Scientist: The target is a Chloroflexota protein with a mycothiol-dependent maleylpyruvate isomerase metal-binding domain: MYLSAMEFLEEEREEWAPYEALADLSDEDLERPTDPDGPARGWTGRDLAGHIVAWLEVALGIARDLAVGEQSRTSAEIDAAWEAEGDALNERLMATWRALPLEEVRRRIREVPGELRGTLTVVPEARWIKSPERMETFVGETIEHYQEHRPELAVILGAAGR

The starting binder is a nanobody, numbered sequentially along its chain: QVQLQESGGGLVQPGGSLRLSCAASGDISKFMRVGWYRQSPGKQRELVATISKRGNEIHVYSVKGRFTISRENAKNAWYLQMNSLKPEDTGVYYCHARRDIVGQSWGQGTQVTVSS

In silico complex, binder last:
Amino acid sequence: MYLSAMEFLEEEREEWAPYEALADLSDEDLERPTDPDGPARGWTGRDLAGHIVAWLEVALGIARDLAVGEQSRTSAEIDAAWEAEGDALNERLMATWRALPLEEVRRRIREVPGELRGTLTVVPEARWIKSPERMETFVGETIEHYQEHRPELAVILGAAGR
Amino acid sequence: QVQLQESGGGLVQPGGSLRLSCAASGDISKFMRVGWYRQSPGKQRELVATISKRGNEIHVYSVKGRFTISRENAKNAWYLQMNSLKPEDTGVYYCHARRDIVGQSWGQGTQVTVSS
């Protein structure tokens, strides 16, 4: 359990750091298919980046809402989308990501985590790290999500010689 | 979809204890987070306690020190031990599972009533 925003952000940065290598991969390595029956489930590096960063963009939207008020329209919209779409929500977010140019994919990998960290530093702690439900949201969308996909990351980076 | 079934609710006097159980219809070992929410009369549903697959716990402050969450992956189940119960703990308790970032499942709820 995190006692402060600084404790959370320090761990988040550490857990994100291995993913930074995705932005340095060549176009060929980013687009390389993986074994559909293997640990990376057929995802390319672009697919993994899209899955993680799309949810970081949701977290960033929530953080921006909480910087200016106690409620989050972003959170309400994502909850409503889950209610309406279920498991298909993740596929819809992935499809949007797959339409981006690779240069934009790399830019977002490099920039969105820092934007989230910077935004969270100005959110009053009572609105996120000291709120059990909000803390669960941010932990789940960052640190725990990164930890969940380390096997996929390892396969993708390994195939690229990293 | 994974189905969740609560048990262990009931009527108890203030200061008493109850143990809630959630049984899942499938393997929970890879679920990101499991736990319990409650809805008191006239209020929105609120988090009570959750536990990640790595054992990280989140509790609402009002239950800290009184409620204990546990997770038994081998039995596809998790539990809420509720001690020192107060009238304000009265409500419908729902078990909840987050299978991955988007996949969620809810139980139908079990009534907990703390009353003289």

What is the site like?

Colleague: It is largely helical and acidic. The binder's CDR1, CDR2 and framework meet a stretch including target E133, E136, E144 and E148, while CDR3 reaches target W55 and W82. All structures and binding effects here are a model's presumably sensible estimates, not measurements. Edited residues are the binder's, and their partners are the target's. The reference is the best design so far.

Scientist: The first round pairs R33V with I101L. R33 in CDR1 forms salt bridges with E136 and E144, and I101 in CDR3 lies against W55, E141 and H145. Will the target be bound less tightly?

Colleague: Yes, less tightly, by prediction, and the binder cannot be placed reliably. Valine cannot form those salt bridges, a plausible cost, though leucine may contribute.

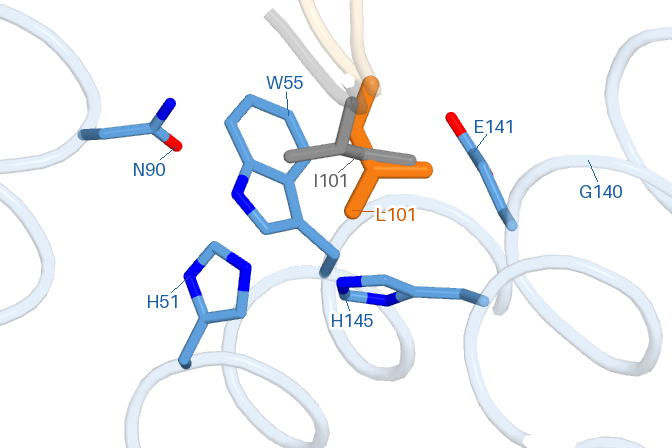
I101L beside target W55, E141 and H145, with the old side chain gray, the new one orange and the target's residues blue. Throughout, dashed lines are the polar contacts of just the one model drawn; the text follows the consensus of the predictions, so the two can differ.

Scientist: Next come R54N and R99P. R54 in CDR2 hydrogen-bonds to Q147, and R99 in CDR3 pairs with D87. Would the binder bind better or worse?

Colleague: Better, the model says, so this becomes the reference. N54 only grazes Q147, P99 has no consistent partner, and binder L47 gains P132. Binder D100 also nears the like-charged D87, so the contacts hardly explain the gain. Proline may steady the loop.

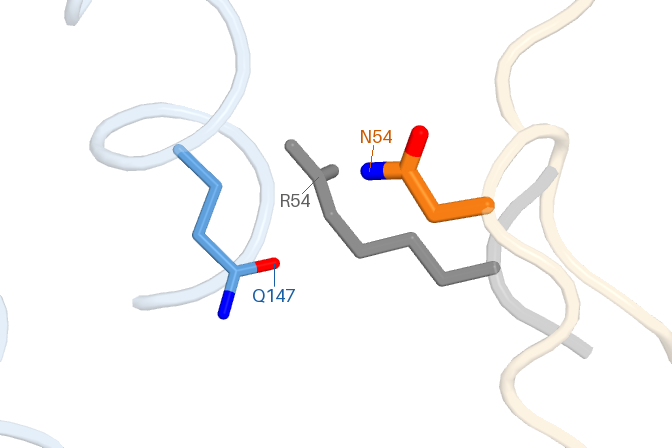
R54N beside target Q147.

Scientist: I101 now also touches G140, and G103 in CDR3 brushes W82. In what direction, if any, would I101M with G103Y move binding?

Colleague: Sharply downward in the prediction, with no trustworthy placement. Flexible methionine may fit less well than isoleucine, or tyrosine may crowd the loop.

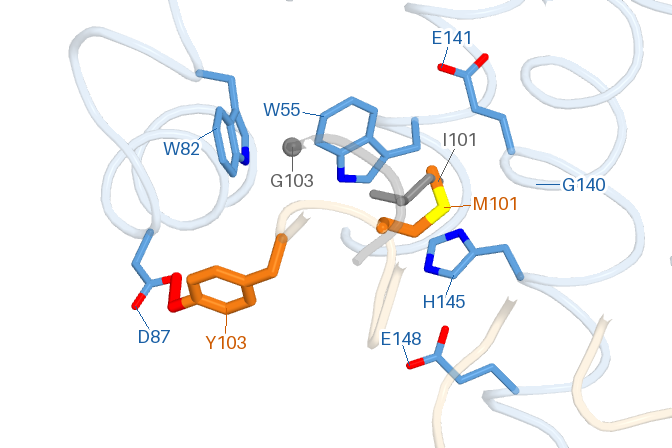
I101M and G103Y with target W55, W82, E141 and H145.

Scientist: V102 in CDR3 rests on W55 and W82, and G103 skims W82. How would V102R with G103A change engagement?

Colleague: It strengthens predicted engagement, and both edits carry forward. R102 keeps the tryptophans, adds I78 and forms salt bridges with D79 and E141, while A103 leans on W82. Arginine probably suits this spot because its stem covers the rings and its tip reaches the acids.

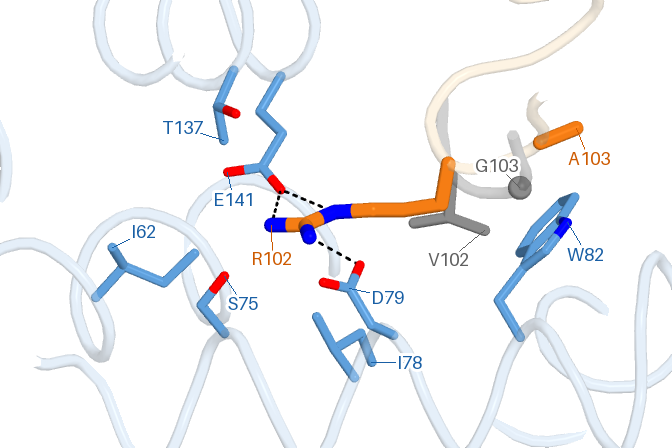
V102R and G103A with target I78, D79, W82 and E141.

Scientist: N54 hydrogen-bonds to Q147 in this reference, and A103 contacts W82. Will the target be bound less tightly after N54F and A103G?

Colleague: No, more tightly, as modelled, making this the reference. F54 spreads across E144, Q147 and E148, binder S52 gains a hydrogen bond to E144, and G103 again just skims W82. The ring plausibly covers those side chains' nonpolar stems, though its effect is not isolated.

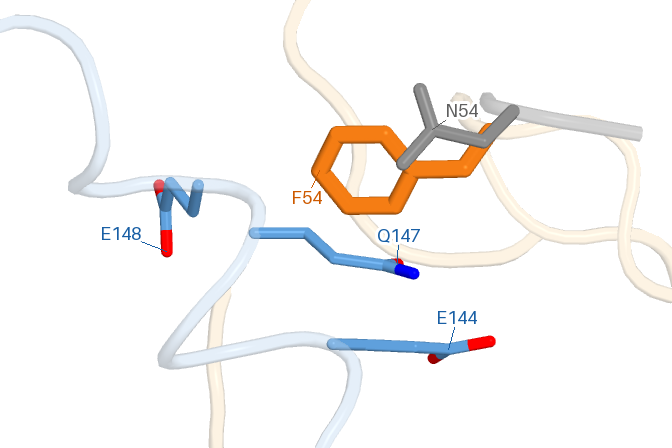
N54F with target E144, Q147 and E148.

Scientist: P99 has no regular partner, while I101 sits against W55, G140, E141 and H145. Would binding be better or worse with P99R and I101G?

Colleague: Far worse, apparently, in the model. R99 regains D87, but G101 merely brushes N90, and binder D100 loses W82. A salt bridge seemingly cannot make up for emptying isoleucine's place.

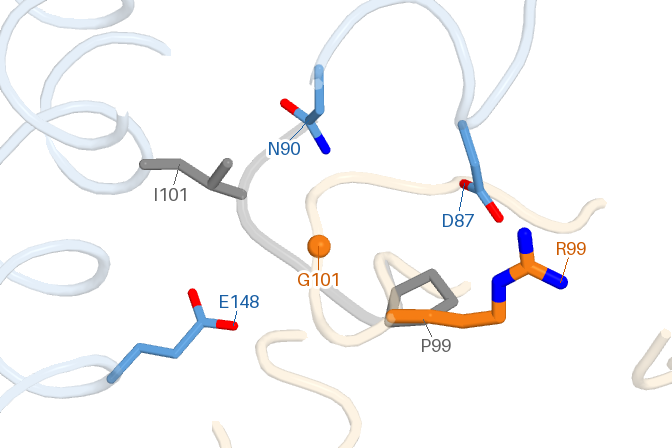
I101G and P99R near target D87, N90 and E148, with the old binder superimposed on the new pose.

Scientist: F54 covers E144, Q147 and E148, and D100 in CDR3 touches W82. Which way, if any, would F54G with D100P move binding?

Colleague: Steeply downward, by prediction, with no dependable binding position. Glycine removes the ring, and a second consecutive proline may distort CDR3.

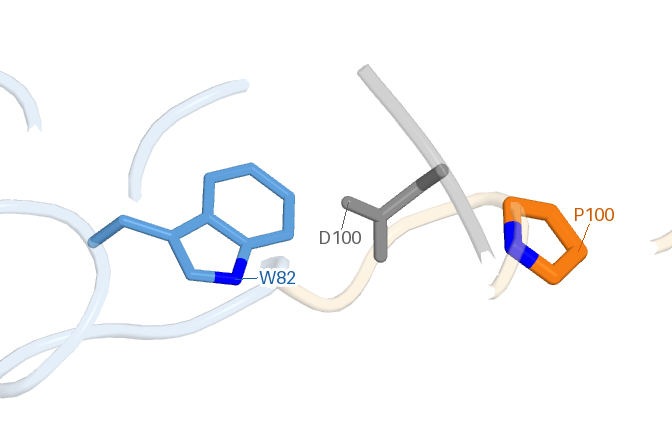
D100P near target W82, with the variant superimposed on the earlier pose.

Scientist: How would engagement change if F54G, removing that same ring, came with G103N at the edge of W82?

Colleague: Computed engagement weakens greatly. The binder repositions, G54 has no stable partner, and N103 still only grazes W82. Both designs containing F54G fare badly, which suggests the ring matters.

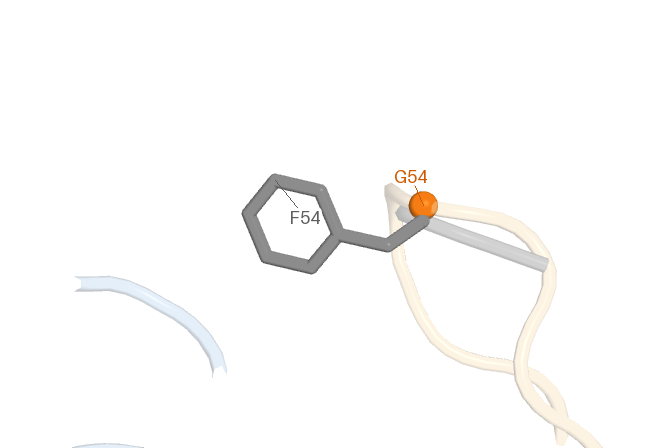
F54G with the old binder superimposed on the new pose and no target residue near enough to draw.

Scientist: Now F54R replaces the ring over E144, Q147 and E148, and I58F changes a CDR2 residue lying on P132, M135 and E136. Will the target be bound less tightly?

Colleague: Yes, much less tightly, the model predicts, and the placement is uncertain. Phenylalanine may be too bulky at 58, but the loss at 54 could also be responsible.

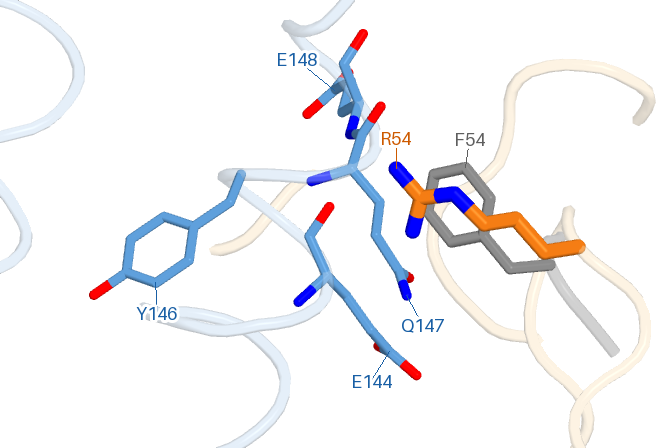
F54R near target E144, Q147 and E148, with the variant superimposed on the earlier pose.

Scientist: R33 bridges E136 and E144, and F54 lies along E144, Q147 and E148. Would binding be better or worse after R33Y and F54T?

Colleague: Much worse, as computed, with no convincing arrangement of the complex. Tyrosine lacks the charge and threonine the broad face, so two supports probably go at once.

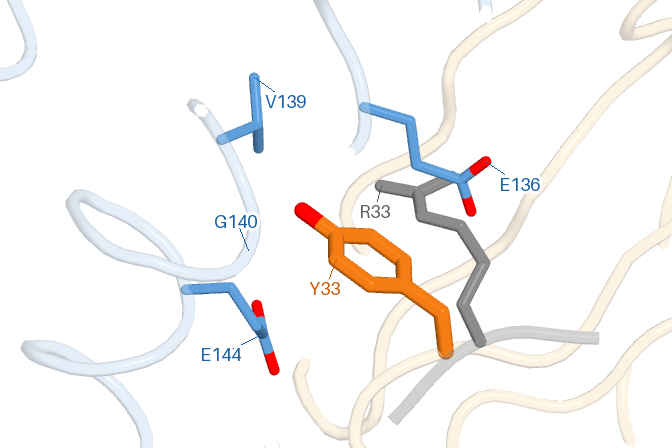
R33Y with target E136, V139, G140 and E144.

Scientist: M32 in CDR1 touches E144 and E148, and I101 nestles among W55, G140, E141 and H145. Where would M32L with I101T move binding?

Colleague: Far downward, the prediction says. L32 just brushes E144, T101 keeps only E141, and binder R33 loses its salt bridge to E136. Both replacements may be too short to fill their places.

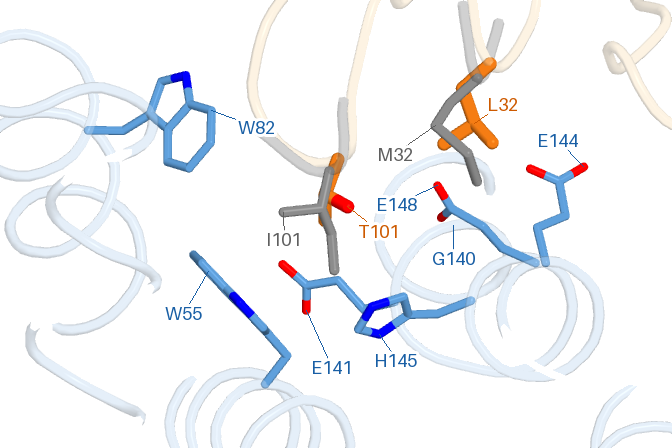
I101T and M32L with target W55, E141, E144 and E148.

Scientist: In CDR2, S52 hydrogen-bonds to E144, and N56 lightly touches E144 and Q147. How would S52R with N56T change engagement?

Colleague: It greatly weakens modelled engagement. R52 pairs with E144 and hydrogen-bonds to Q147, but T56 has no lasting contact. The binder settles differently, and its L47 loses P132 and a backbone hydrogen bond to E133. Accommodating the long arginine may displace it.

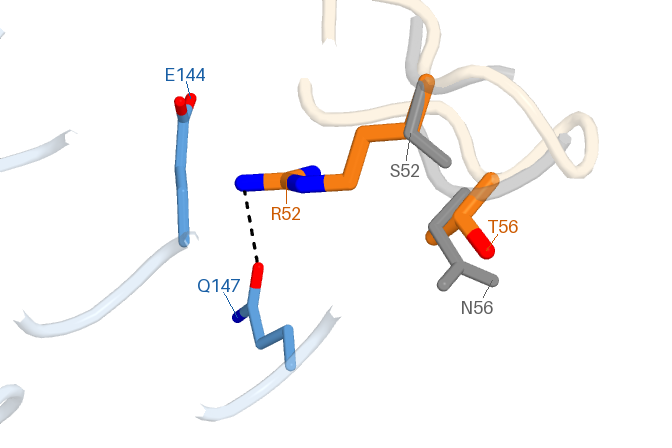
S52R and N56T near target E144 and Q147, with the old binder superimposed on the new pose.

Scientist: F54 spans E144, Q147 and E148. R102 touches both tryptophans, hydrogen-bonds to S75 and bridges D79 and E141. Will the target be bound less tightly after F54R and R102I?

Colleague: Yes, less tightly, by prediction. R54 engages only Q147. I102 keeps the tryptophans and adds L89 and N90, but the polar links vanish, as does binder R98's salt bridge to E136. Nonpolar contact alone seems insufficient at 102, though 54 changes too.

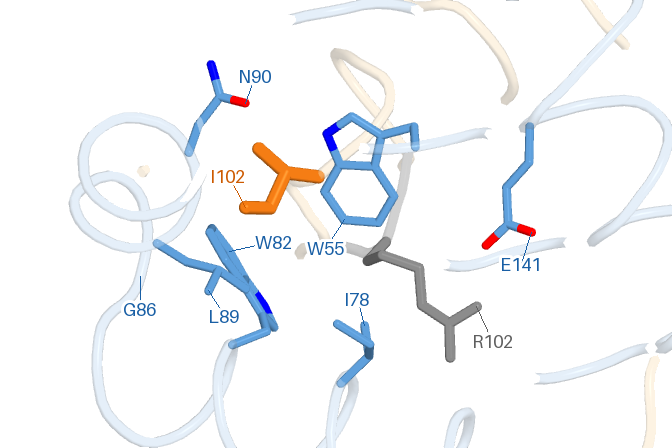
R102I with target W55, W82, L89, N90 and E141.

Scientist: Would binding be better or worse with M32K, where methionine meets E144 and E148, and I101H, where isoleucine meets W55, G140, E141 and H145?

Colleague: Worse, according to the model. K32 only skims E148 despite its charge. H101 keeps most neighbors, adds W82 and hydrogen-bonds to E141, but binder R102 loses its salt bridge there. The two may compete for that acid.

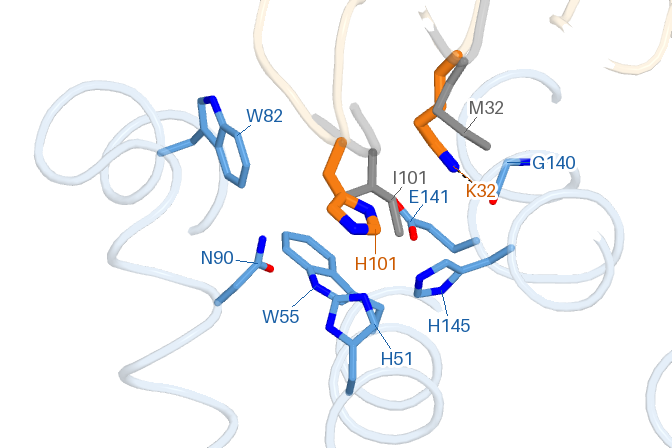
I101H and M32K with target W55, W82, E141 and H145.

Scientist: F54 rests on E144, Q147 and E148, and N56 grazes the first two. In what direction would F54L with N56S move binding?

Colleague: Strongly downward, as predicted. L54 retains only Q147, and S56 has no reliable partner. Binder R33, T50 and S52 each lose a polar link to E136 or E144. Leucine may lack the ring's breadth.

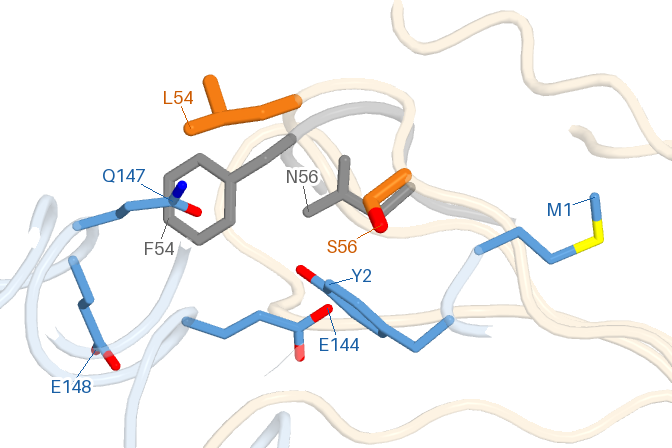
F54L and N56S with target E144, Q147 and E148.

Scientist: R33 pairs with E136 and E144, and T50 in CDR2 hydrogen-bonds to E136. How would R33Y with T50K change engagement?

Colleague: It weakens predicted engagement severely. K50 takes over the salt bridges, while Y33 contacts E144 and hydrogen-bonds to Q147. But the binder moves, and its L47 loses P132 and E133. Where the charge originates seems to matter.

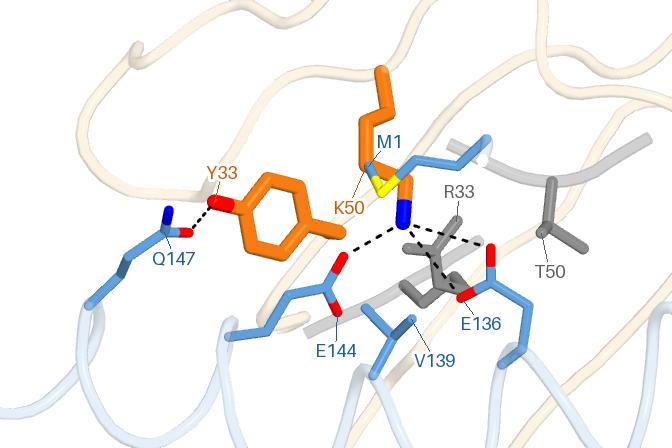
R33Y and T50K with target E136, E144 and Q147.

Scientist: Which design is best overall?

Colleague: The round five design, carrying R54F, R99P and V102R. It is predicted to bind far better than the start, with a confidently modelled interface: QVQLQESGGGLVQPGGSLRLSCAASGDISKFMRVGWYRQSPGKQRELVATISKFGNEIHVYSVKGRFTISRENAKNAWYLQMNSLKPEDTGVYYCHARPDIRGQSWGQGTQVTVSS

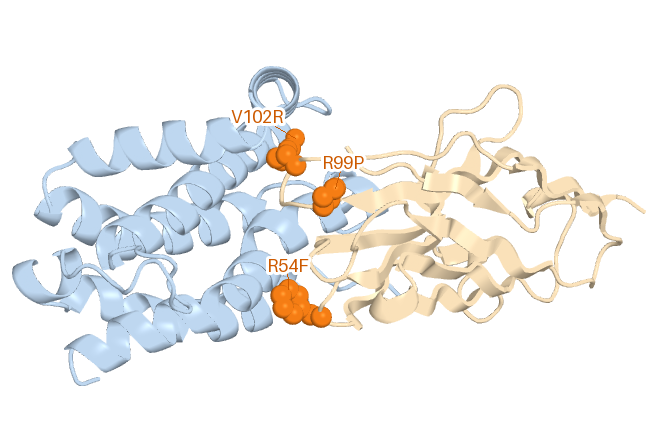
The whole final complex, with the target pale blue, the binder pale orange and side chains differing from the start as orange spheres.

Scientist: What does this target want from a binder?

Colleague: The predictions favor arginine at binder 33 for E136 and E144, and at 102 for D79, E141 and the tryptophans. They favor a broad ring at 54 over E144, Q147 and E148, and isoleucine at 101 against W55 and H145. Small polar T50 and S52 supply hydrogen bonds, while M32, L47 and I58 add packing.

Edits come in pairs, so individual credit is tentative. Still, the predictions argue against shrinking 54 or 101, removing the charge at 33, or putting long basic residues at 50 or 52. Even on this acidic surface, a new salt bridge appears to help only when the surrounding fit survives.